# Reshaping a nanobody against a YutD family protein

The target was a YutD family protein from Amphibacillus.

Target sequence: MMLEVEVEGQTYQVVENFKDGFQEKAFVERFSDILTKYDFIVGDWGYEQLRLKGFFDDQNTKASFDTKASTIDDYLYEYCNFGCAYFIVKRMG

Starting nanobody: QVQLQESGGGLVQAGGSLRLSCAVSGIAVDMLQMYWYRQAPGKQRELVAIITTAGSTDYADSAKGRFTISRDNTKNTVYLQMDNLKPEDTAVYYCNALRILKEYWGQGTQVTVSS

Structure prediction before any mutation:
């Protein structure tokens, strides 16, 4: 069963949870309302604190070259190399 | 690059057991969240079992207590052990992986359970 979390009036589904990277308290503490515009949020533990970055579905007209969901693997390679814990949440509404 | 290949299907009598294998190439198997699905003729594909990258498992109600998903990192393979098989378990079984919003599917292996 996929986990859901509500933050800033928006519901997210945890669609990927690599090495148990999703920790609800940390996600809520790092969340900013500017992230609500994105279709996906990637969280990684490649540095000292959880880092959140928003991405758009590739078909979303708001997507630019560096915010398309298809570039998440490049982002994780750069910031989360060699298997740091990470997660991906999808905006549900 | 990432490829999944199922094997181990076949014909088995009700009450019997079968072990399916999903060989993974192109990536270490513990980098993938892995699933087994099945699809009987004329029915929707249904989830059977999940194993996460951390190794946690979960099962559909129809499989719980009878099926076990497992992973062998040295063989880069995921297994589905199916015990106490019933005719309603007859289906094509697929392994599936999800990584960074990309899905990978094997071609499927037929399991037929006779009464």
């Amino acid at each position: 069963m996929m986990l859901e979390v509500e933050v800033e009036g928006q519901t997210y589904q945890v669609v990927e949870n690599f090495k148990d990277g999703f920790q609800e308290k940390a996600f809520v503490e790092r969340f900013s309302d500017i992230l609500t515009k994105y279709d996906f949020i990637v969280g990684d533990w490649g540095y000292e604190q959880l880092r959140l970055k928003g991405f758009f579905d590739d078909q979303n007209t708001k997507a630019s070259f560096d915010t398309k969901a298809s570039t998440i693997d490049d982002y994780l390679y750069e910031y989360c190399n060699f298997g740091c814990a990470y997660f991906i949440v999808k905006r549900m509404g | 690059q990432v490829q999944l290949q199922e094997s181990g299907g076949g014909l088995v009598q009700a009450g019997g057991s079968l072990r399916l294998s999903c060989a993974v190439s192109g990536i270490a198997v513990d980098m993938l969240q892995m699933y087994w699905y099945r699809q009987a003729p004329g029915k929707q594909r249904e989830l059977v079992a999940i194993i996460t990258t951390a190794g946690s498992t979960d099962y559909a109600d129809s499989a719980k207590g009878r099926f076990t998903i497992s992973r062998d990192n040295t063989k880069n393979t995921v297994y589905l052990q199916m015990d106490n098989l019933k005719p309603e378990d007859t289906a094509v079984y697929y392994c599936n992986a999800l990584r960074i919003l990309k899905e990978y599917w094997g071609q499927g292996t037929q399991v037929t359970v006779s009464s």

The target's site combined strand residues (Val15 to Phe18, Phe40, Tyr86, Ile88), a helical face (Ala69, Ser70, Ile72, Asp73, Leu76) and loop residues (Met1, Met2, Lys19, Asp20). Numbering runs sequentially along each chain, not by an antibody scheme.

All structures and outcomes here were computed, not measured. Each variant was built on and compared with the best design so far, called the working design.

## 1. Leu98 to Thr, Ile100 to Ser, Leu101 to His

With these three replacements in its CDR3 loop, the binder was predicted to grip the target better. Ser100 gave up isoleucine's packing against target Ile72 and Leu76, but its backbone now hydrogen-bonded to target Tyr86 as well as Glu16. His101 kept target Phe40 and exchanged Ile88 for Ala69 and Ile72, while Thr98 only grazed Glu16, where leucine had packed.

Elsewhere, binder Tyr35, Ile50 and Arg99 gained contacts with target Val15, Met2 and Phe18, respectively. The more polar loop may have seated better between the target's acidic residues, though no replacement could be credited alone. This became the working design.

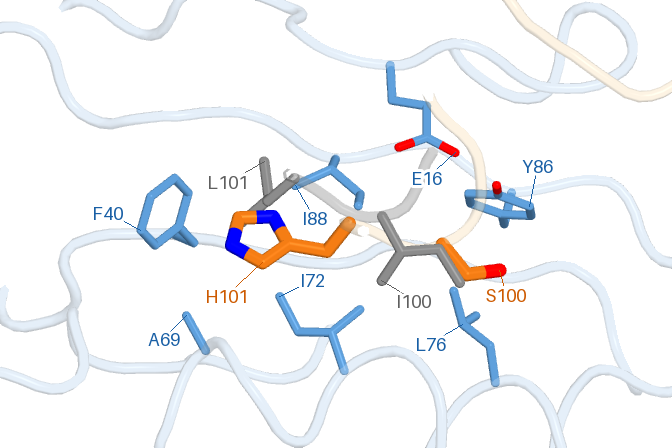
Ile100 to Ser and Leu101 to His, old side chains gray and new orange, with target residues including Glu16, Phe40 and Tyr86 in blue. Here and below, any dashes link polar atoms that lie close in one sampled model; the text follows the consensus of the predictions, so the two can differ.

## 2. Ser100 to Leu, His101 to Leu

With two leucines, the binder was expected to bind less tightly. Ser100 and His101 had both bonded to target Glu16 through their backbones. The variant could not be placed reliably, so the fate of those bonds was unknown.

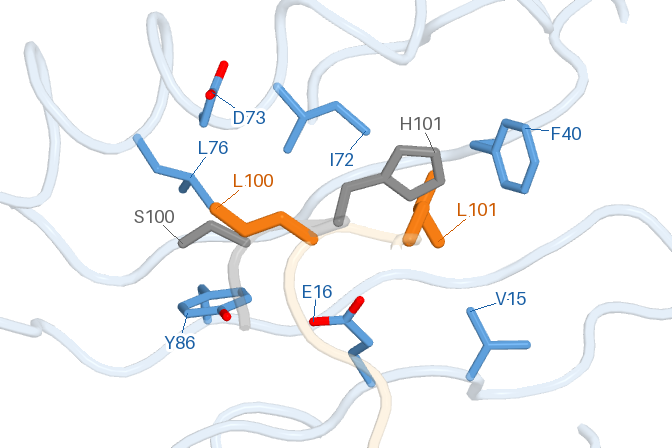
Ser100 to Leu and His101 to Leu near target Glu16, Phe40 and Asp73.

## 3. Thr98 to Leu, Arg99 to Ile, Lys102 to His

Modeling suggested that these replacements cost the binder affinity. Arg99 had rested against target Phe18, and Lys102 had formed a salt bridge with target Asp73. Removing two positive charges near acidic residues plausibly hurt, but no dependable structure emerged to support this.

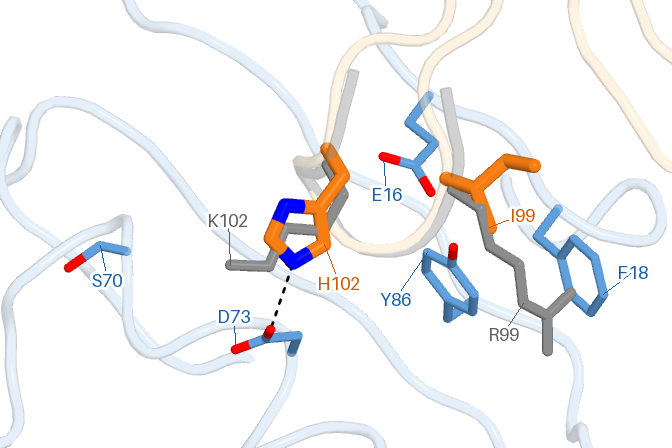
Arg99 to Ile and Lys102 to His near target Phe18 and Asp73.

## 4. Leu32 to Ala

After Leu32 to Ala in CDR1, the binder showed a predicted gain in affinity over the working design. Neither residue touched the target steadily, so the effect was probably indirect. Binder Met31 gained packing against target Lys19, and binder Thr98 against Glu16, although the Lys102 salt bridge was lost. Ala32 was carried forward.

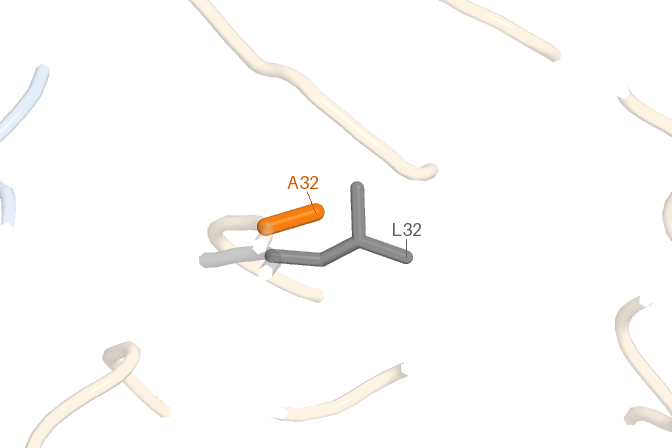
Leu32 to Ala, with no target residue close enough to draw.

## 5. Ile50 to Met, Arg99 to Phe

With this pair, the binder's modelled grip was far worse. Ile50 had contacted target Met2, and Arg99 target Phe18. Both newcomers could in principle pack against such partners, and without a trustworthy binding geometry the loss remained unexplained.

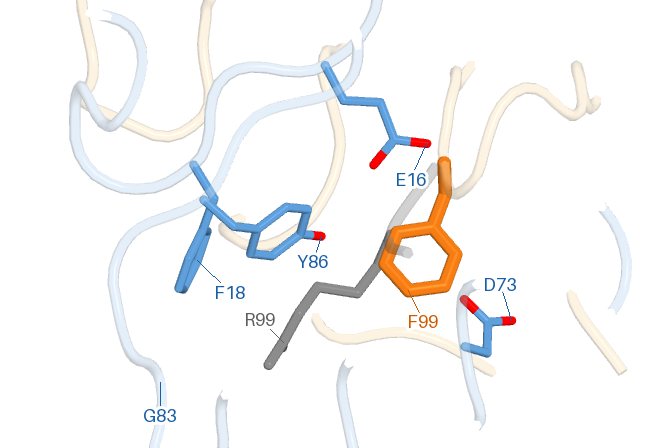
Arg99 to Phe near target Glu16, Phe18 and Tyr86.

## 6. Ala54 to Ser, Asp58 to Tyr

With these CDR2 replacements, the binder was expected to bind far more tightly. Ala54 had hardly reached target Asp20, whereas serine hydrogen-bonded to it. Asp58 had touched only target Met1, whereas tyrosine covered Met2 too. A hydroxyl suits a carboxylate, and an aromatic ring suits methionines, so either change may have helped. Binder Lys102 also regained its salt bridge to target Asp73 while losing a hydrogen bond to the Ser70 backbone. Both replacements joined the working design.

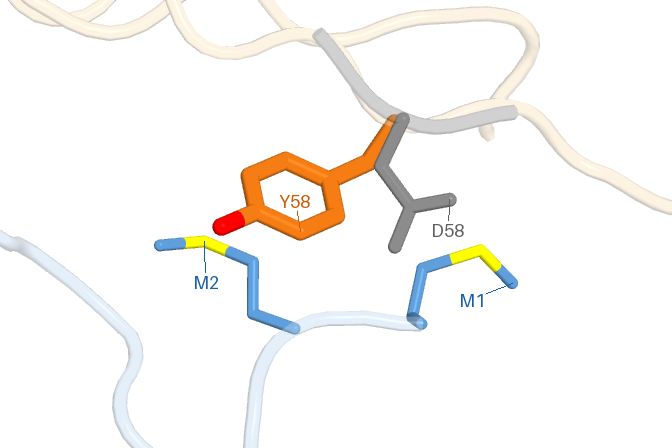
Asp58 to Tyr beside target Met1 and Met2.

## 7. Ser100 to Asn

Modeling suggested that, upon Ser100 to Asn, the binder lost much of its affinity. Serine had sat against target Asp73, its backbone bonded to Glu16 and Tyr86. The larger amide may have disturbed that fit, though the variant's placement was uncertain.

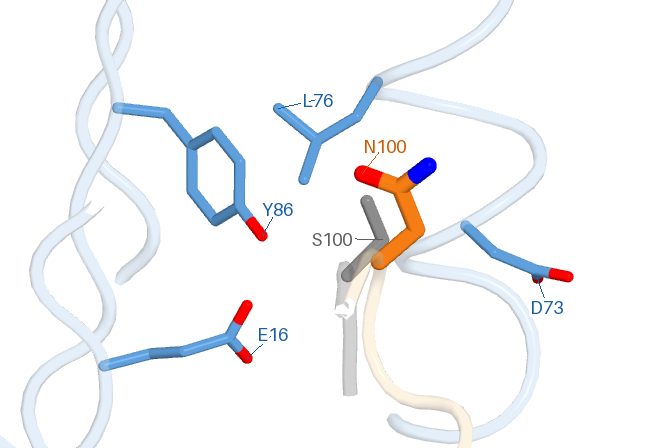
Ser100 to Asn, laid onto the earlier design's pose, near target Glu16, Asp73 and Tyr86.

## 8. Tyr58 to Phe

After Tyr58 to Phe, computed affinity was about level with the working design. Both rings lay against target Met1 and Met2, suggesting that the hydroxyl contributed little. Tyr58 stayed.

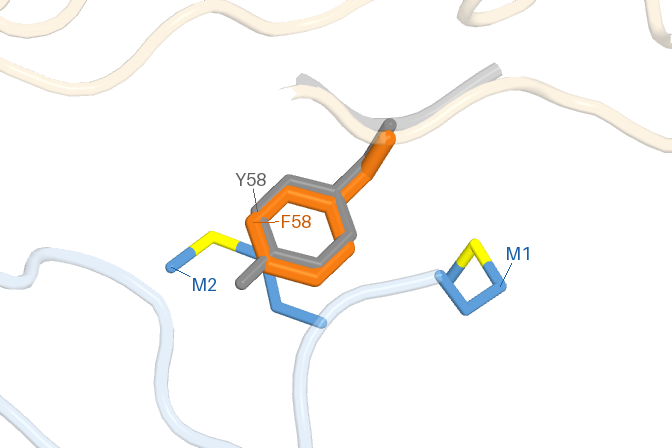
Tyr58 to Phe beside target Met1 and Met2.

## 9. Ser100 to Gln

With Ser100 to Gln, the binder was predicted to grip far worse. Glutamine preserved serine's backbone bonds and its contact with target Asp73, and added packing against Leu76 and Tyr86. The contacts did not explain the loss: touching more of the target was no guarantee of improvement.

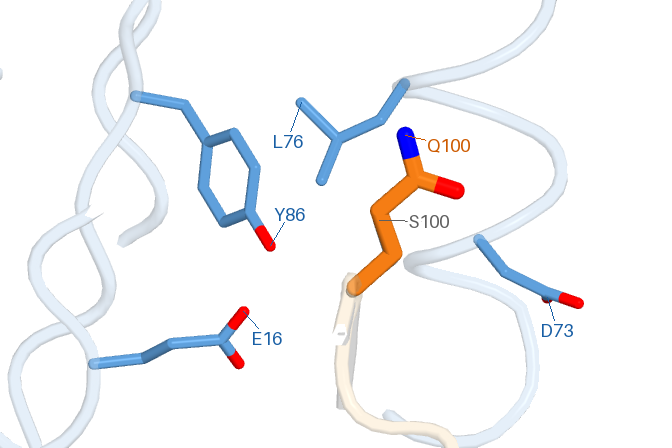
Ser100 to Gln among target Glu16, Asp73, Leu76 and Tyr86.

## 10. Thr53 to Glu, Ser100 to Met

With these two replacements, the binder was expected to bind far less tightly. Thr53 had leaned on target Phe18 and hydrogen-bonded to the Lys19 backbone. No clear arrangement emerged, but a negative charge near target Asp20 or bulk at binder position 100 could have been responsible.

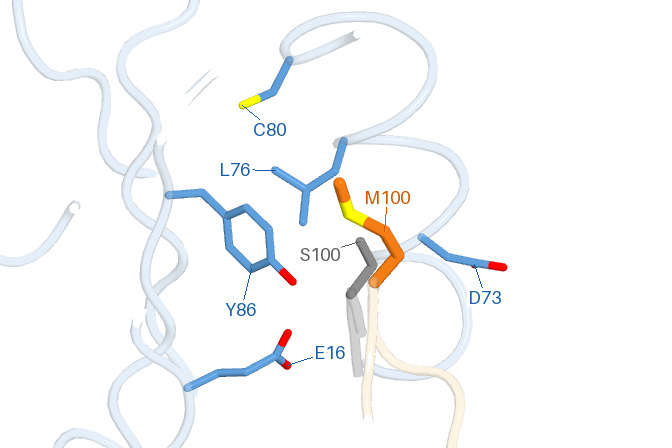
Ser100 to Met, laid onto the earlier design's pose, near target Asp73, Leu76 and Tyr86.

## 11. Ser100 to Gly

Modeling suggested a large loss of affinity upon Ser100 to Gly. The variant had no well-defined position on the target. Crowding could not explain this result; perhaps glycine loosened the backbone that had bonded to target Glu16 and Tyr86, or removed useful contact with Asp73.

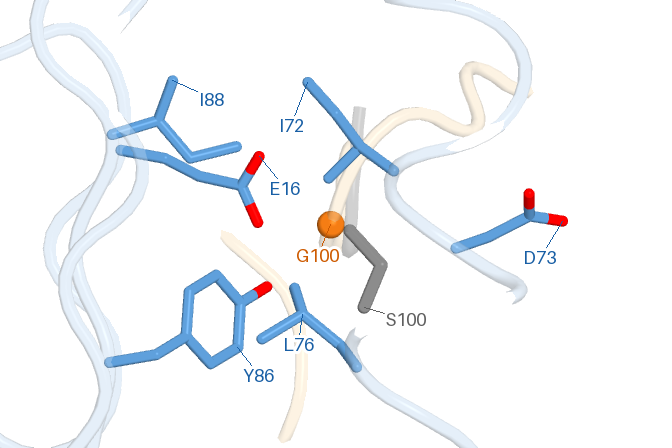
Ser100 to Gly, laid onto the earlier design's pose, near target Glu16, Asp73 and Tyr86.

## 12. Met31 to Asp, Ser100 to Ile, His101 to Leu

After these replacements, predicted affinity fell far below the working design's. Met31 had packed against target Phe18 and Lys19, whereas the short, charged aspartate only brushed Phe18. Ile100 and Leu101 resumed their starting contacts, without the backbone bond to target Tyr86. Binder Arg99 gained a hydrogen bond to that tyrosine, but Lys102 lost packing against target Asp73. Either loop could have contributed to the decline.

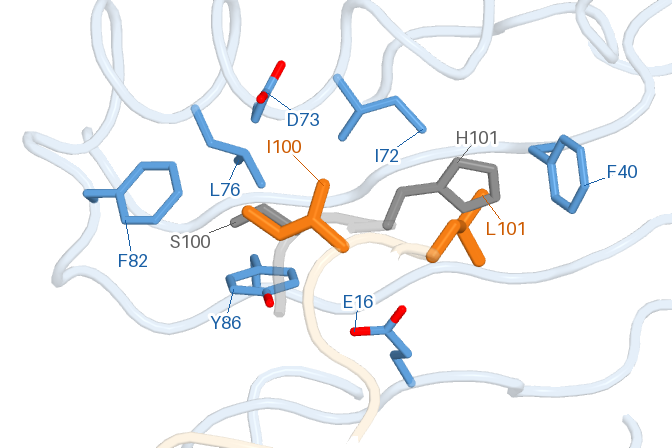
Ser100 to Ile and His101 to Leu near target Phe40, Ile72 and Leu76.

## 13. Thr98 to Ile, Ser100 to Ile, His101 to Leu

With this hydrophobic trio, the binder's computed grip was far worse. The three polar residues it replaced had all engaged target Glu16. The new contacts could not be established, but the result fitted a preference for polarity along this stretch.

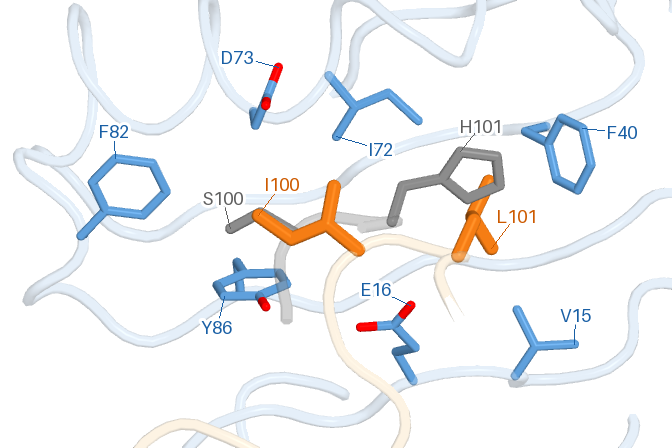
Ser100 to Ile and His101 to Leu near target Glu16, Phe40 and Tyr86.

## 14. Gln33 to Trp, Tyr58 to Ile

With these replacements, the binder was expected to bind much less tightly. Gln33 had touched target Met2 and hydrogen-bonded to the backbone of Val15 and Asn17. Bulky tryptophan probably could not reproduce those bonds, and isoleucine removed the ring beside the target's methionines. The modelled complex was too uncertain to confirm either idea.

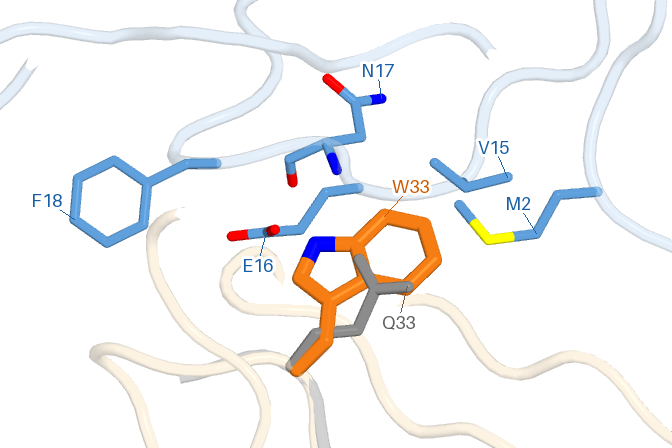
Gln33 to Trp, laid onto the earlier design's pose, near target Met2, Val15 and Asn17.

## 15. Arg99 to Lys

Modeling suggested that, upon Arg99 to Lys, the binder roughly retained its affinity. Both residues rested on target Phe18, so either long, positive side chain seemed adequate. Arg99 stayed.

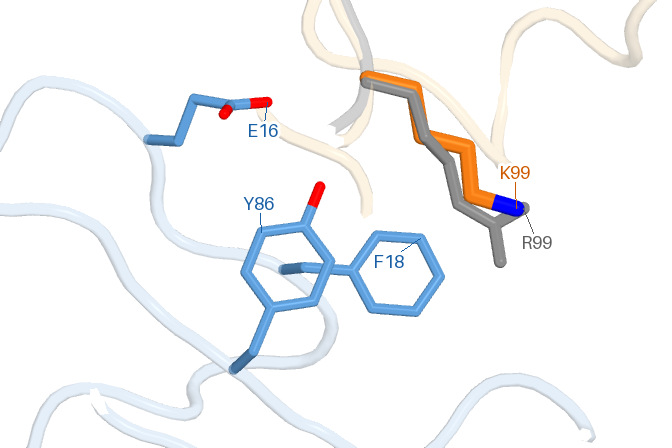
Arg99 to Lys near target Glu16, Phe18 and Tyr86.

## 16. Gln33 to Val

After Gln33 to Val, the binder showed a large predicted loss of affinity relative to the working design. Its placement was unreliable, but valine's side chain cannot form hydrogen bonds. This lone replacement supported the inference that glutamine's bonds to the target backbone mattered.

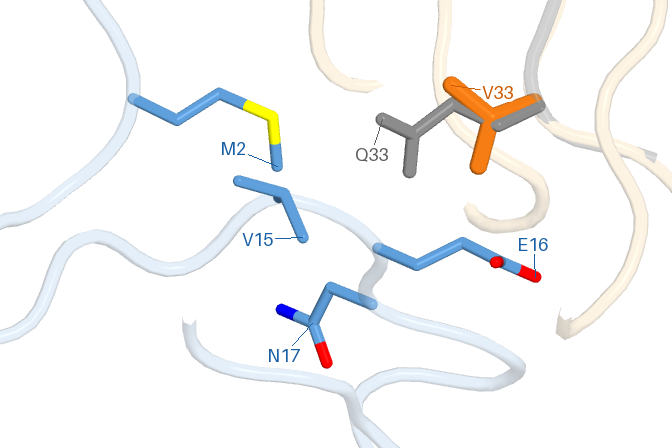
Gln33 to Val, laid onto the earlier design's pose, near target Met2, Val15 and Asn17.

## 17. Met31 to Gln, Ser54 to Leu, Ser100 to Arg

With these three replacements, the binder was predicted to grip worse. Gln31 only skimmed target Phe18 and Lys19, and Leu54 traded serine's hydrogen bond for packing against target Lys19 and Asp20. Arg100 kept the backbone bonds, adding a salt bridge to target Asp73 and contact with Leu76 and Tyr86. These additions may have been outweighed, or arginine's bulk may itself have been costly.

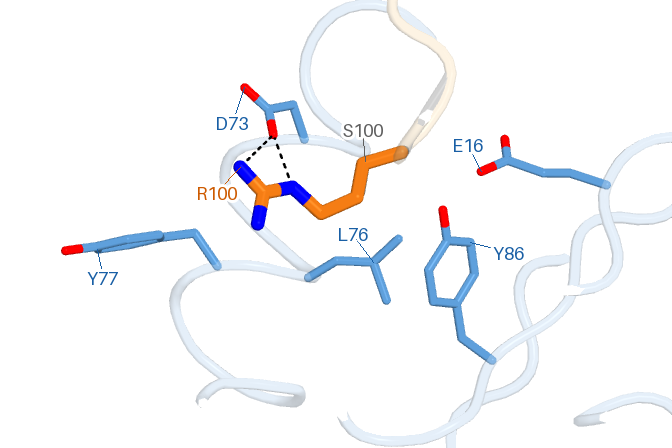
Ser100 to Arg near target Asp73, Leu76 and Tyr86.

## The final design and what the target favored

Variant 6 was the overall best, with a confidently modelled interface and far better predicted binding than the start. It carried Leu32 to Ala, Ala54 to Ser, Asp58 to Tyr, Leu98 to Thr, Ile100 to Ser and Leu101 to His.

Final sequence: QVQLQESGGGLVQAGGSLRLSCAVSGIAVDMAQMYWYRQAPGKQRELVAIITTSGSTYYADSAKGRFTISRDNTKNTVYLQMDNLKPEDTAVYYCNATRSHKEYWGQGTQVTVSS

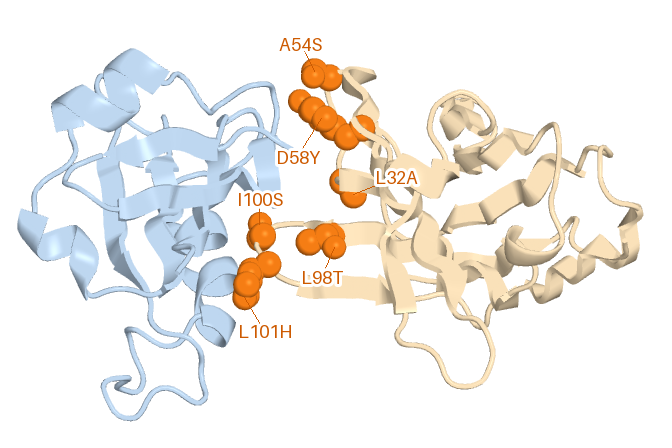
The final complex, target pale blue and binder pale orange, with side chains that differ from the start as orange spheres.

The predictions favored a polar CDR3 with its backbone bonded to target Glu16 and Tyr86. Ser100 was central, accompanied by Thr98 and His101, with arginine or lysine at 99 against target Phe18 and Lys102 paired with target Asp73.

In the other loops, they favored Gln33's amide against the target backbone, Met31 and Thr53 against target Phe18, a hydroxyl at 54 for target Asp20, and a small residue at 32. An aromatic ring at 58, alongside binder Leu47 and Ile50, covered target Met1 and Met2.

They argued against enlarging or removing the Ser100 side chain, putting hydrophobic residues at 33, and making CDR3 greasier.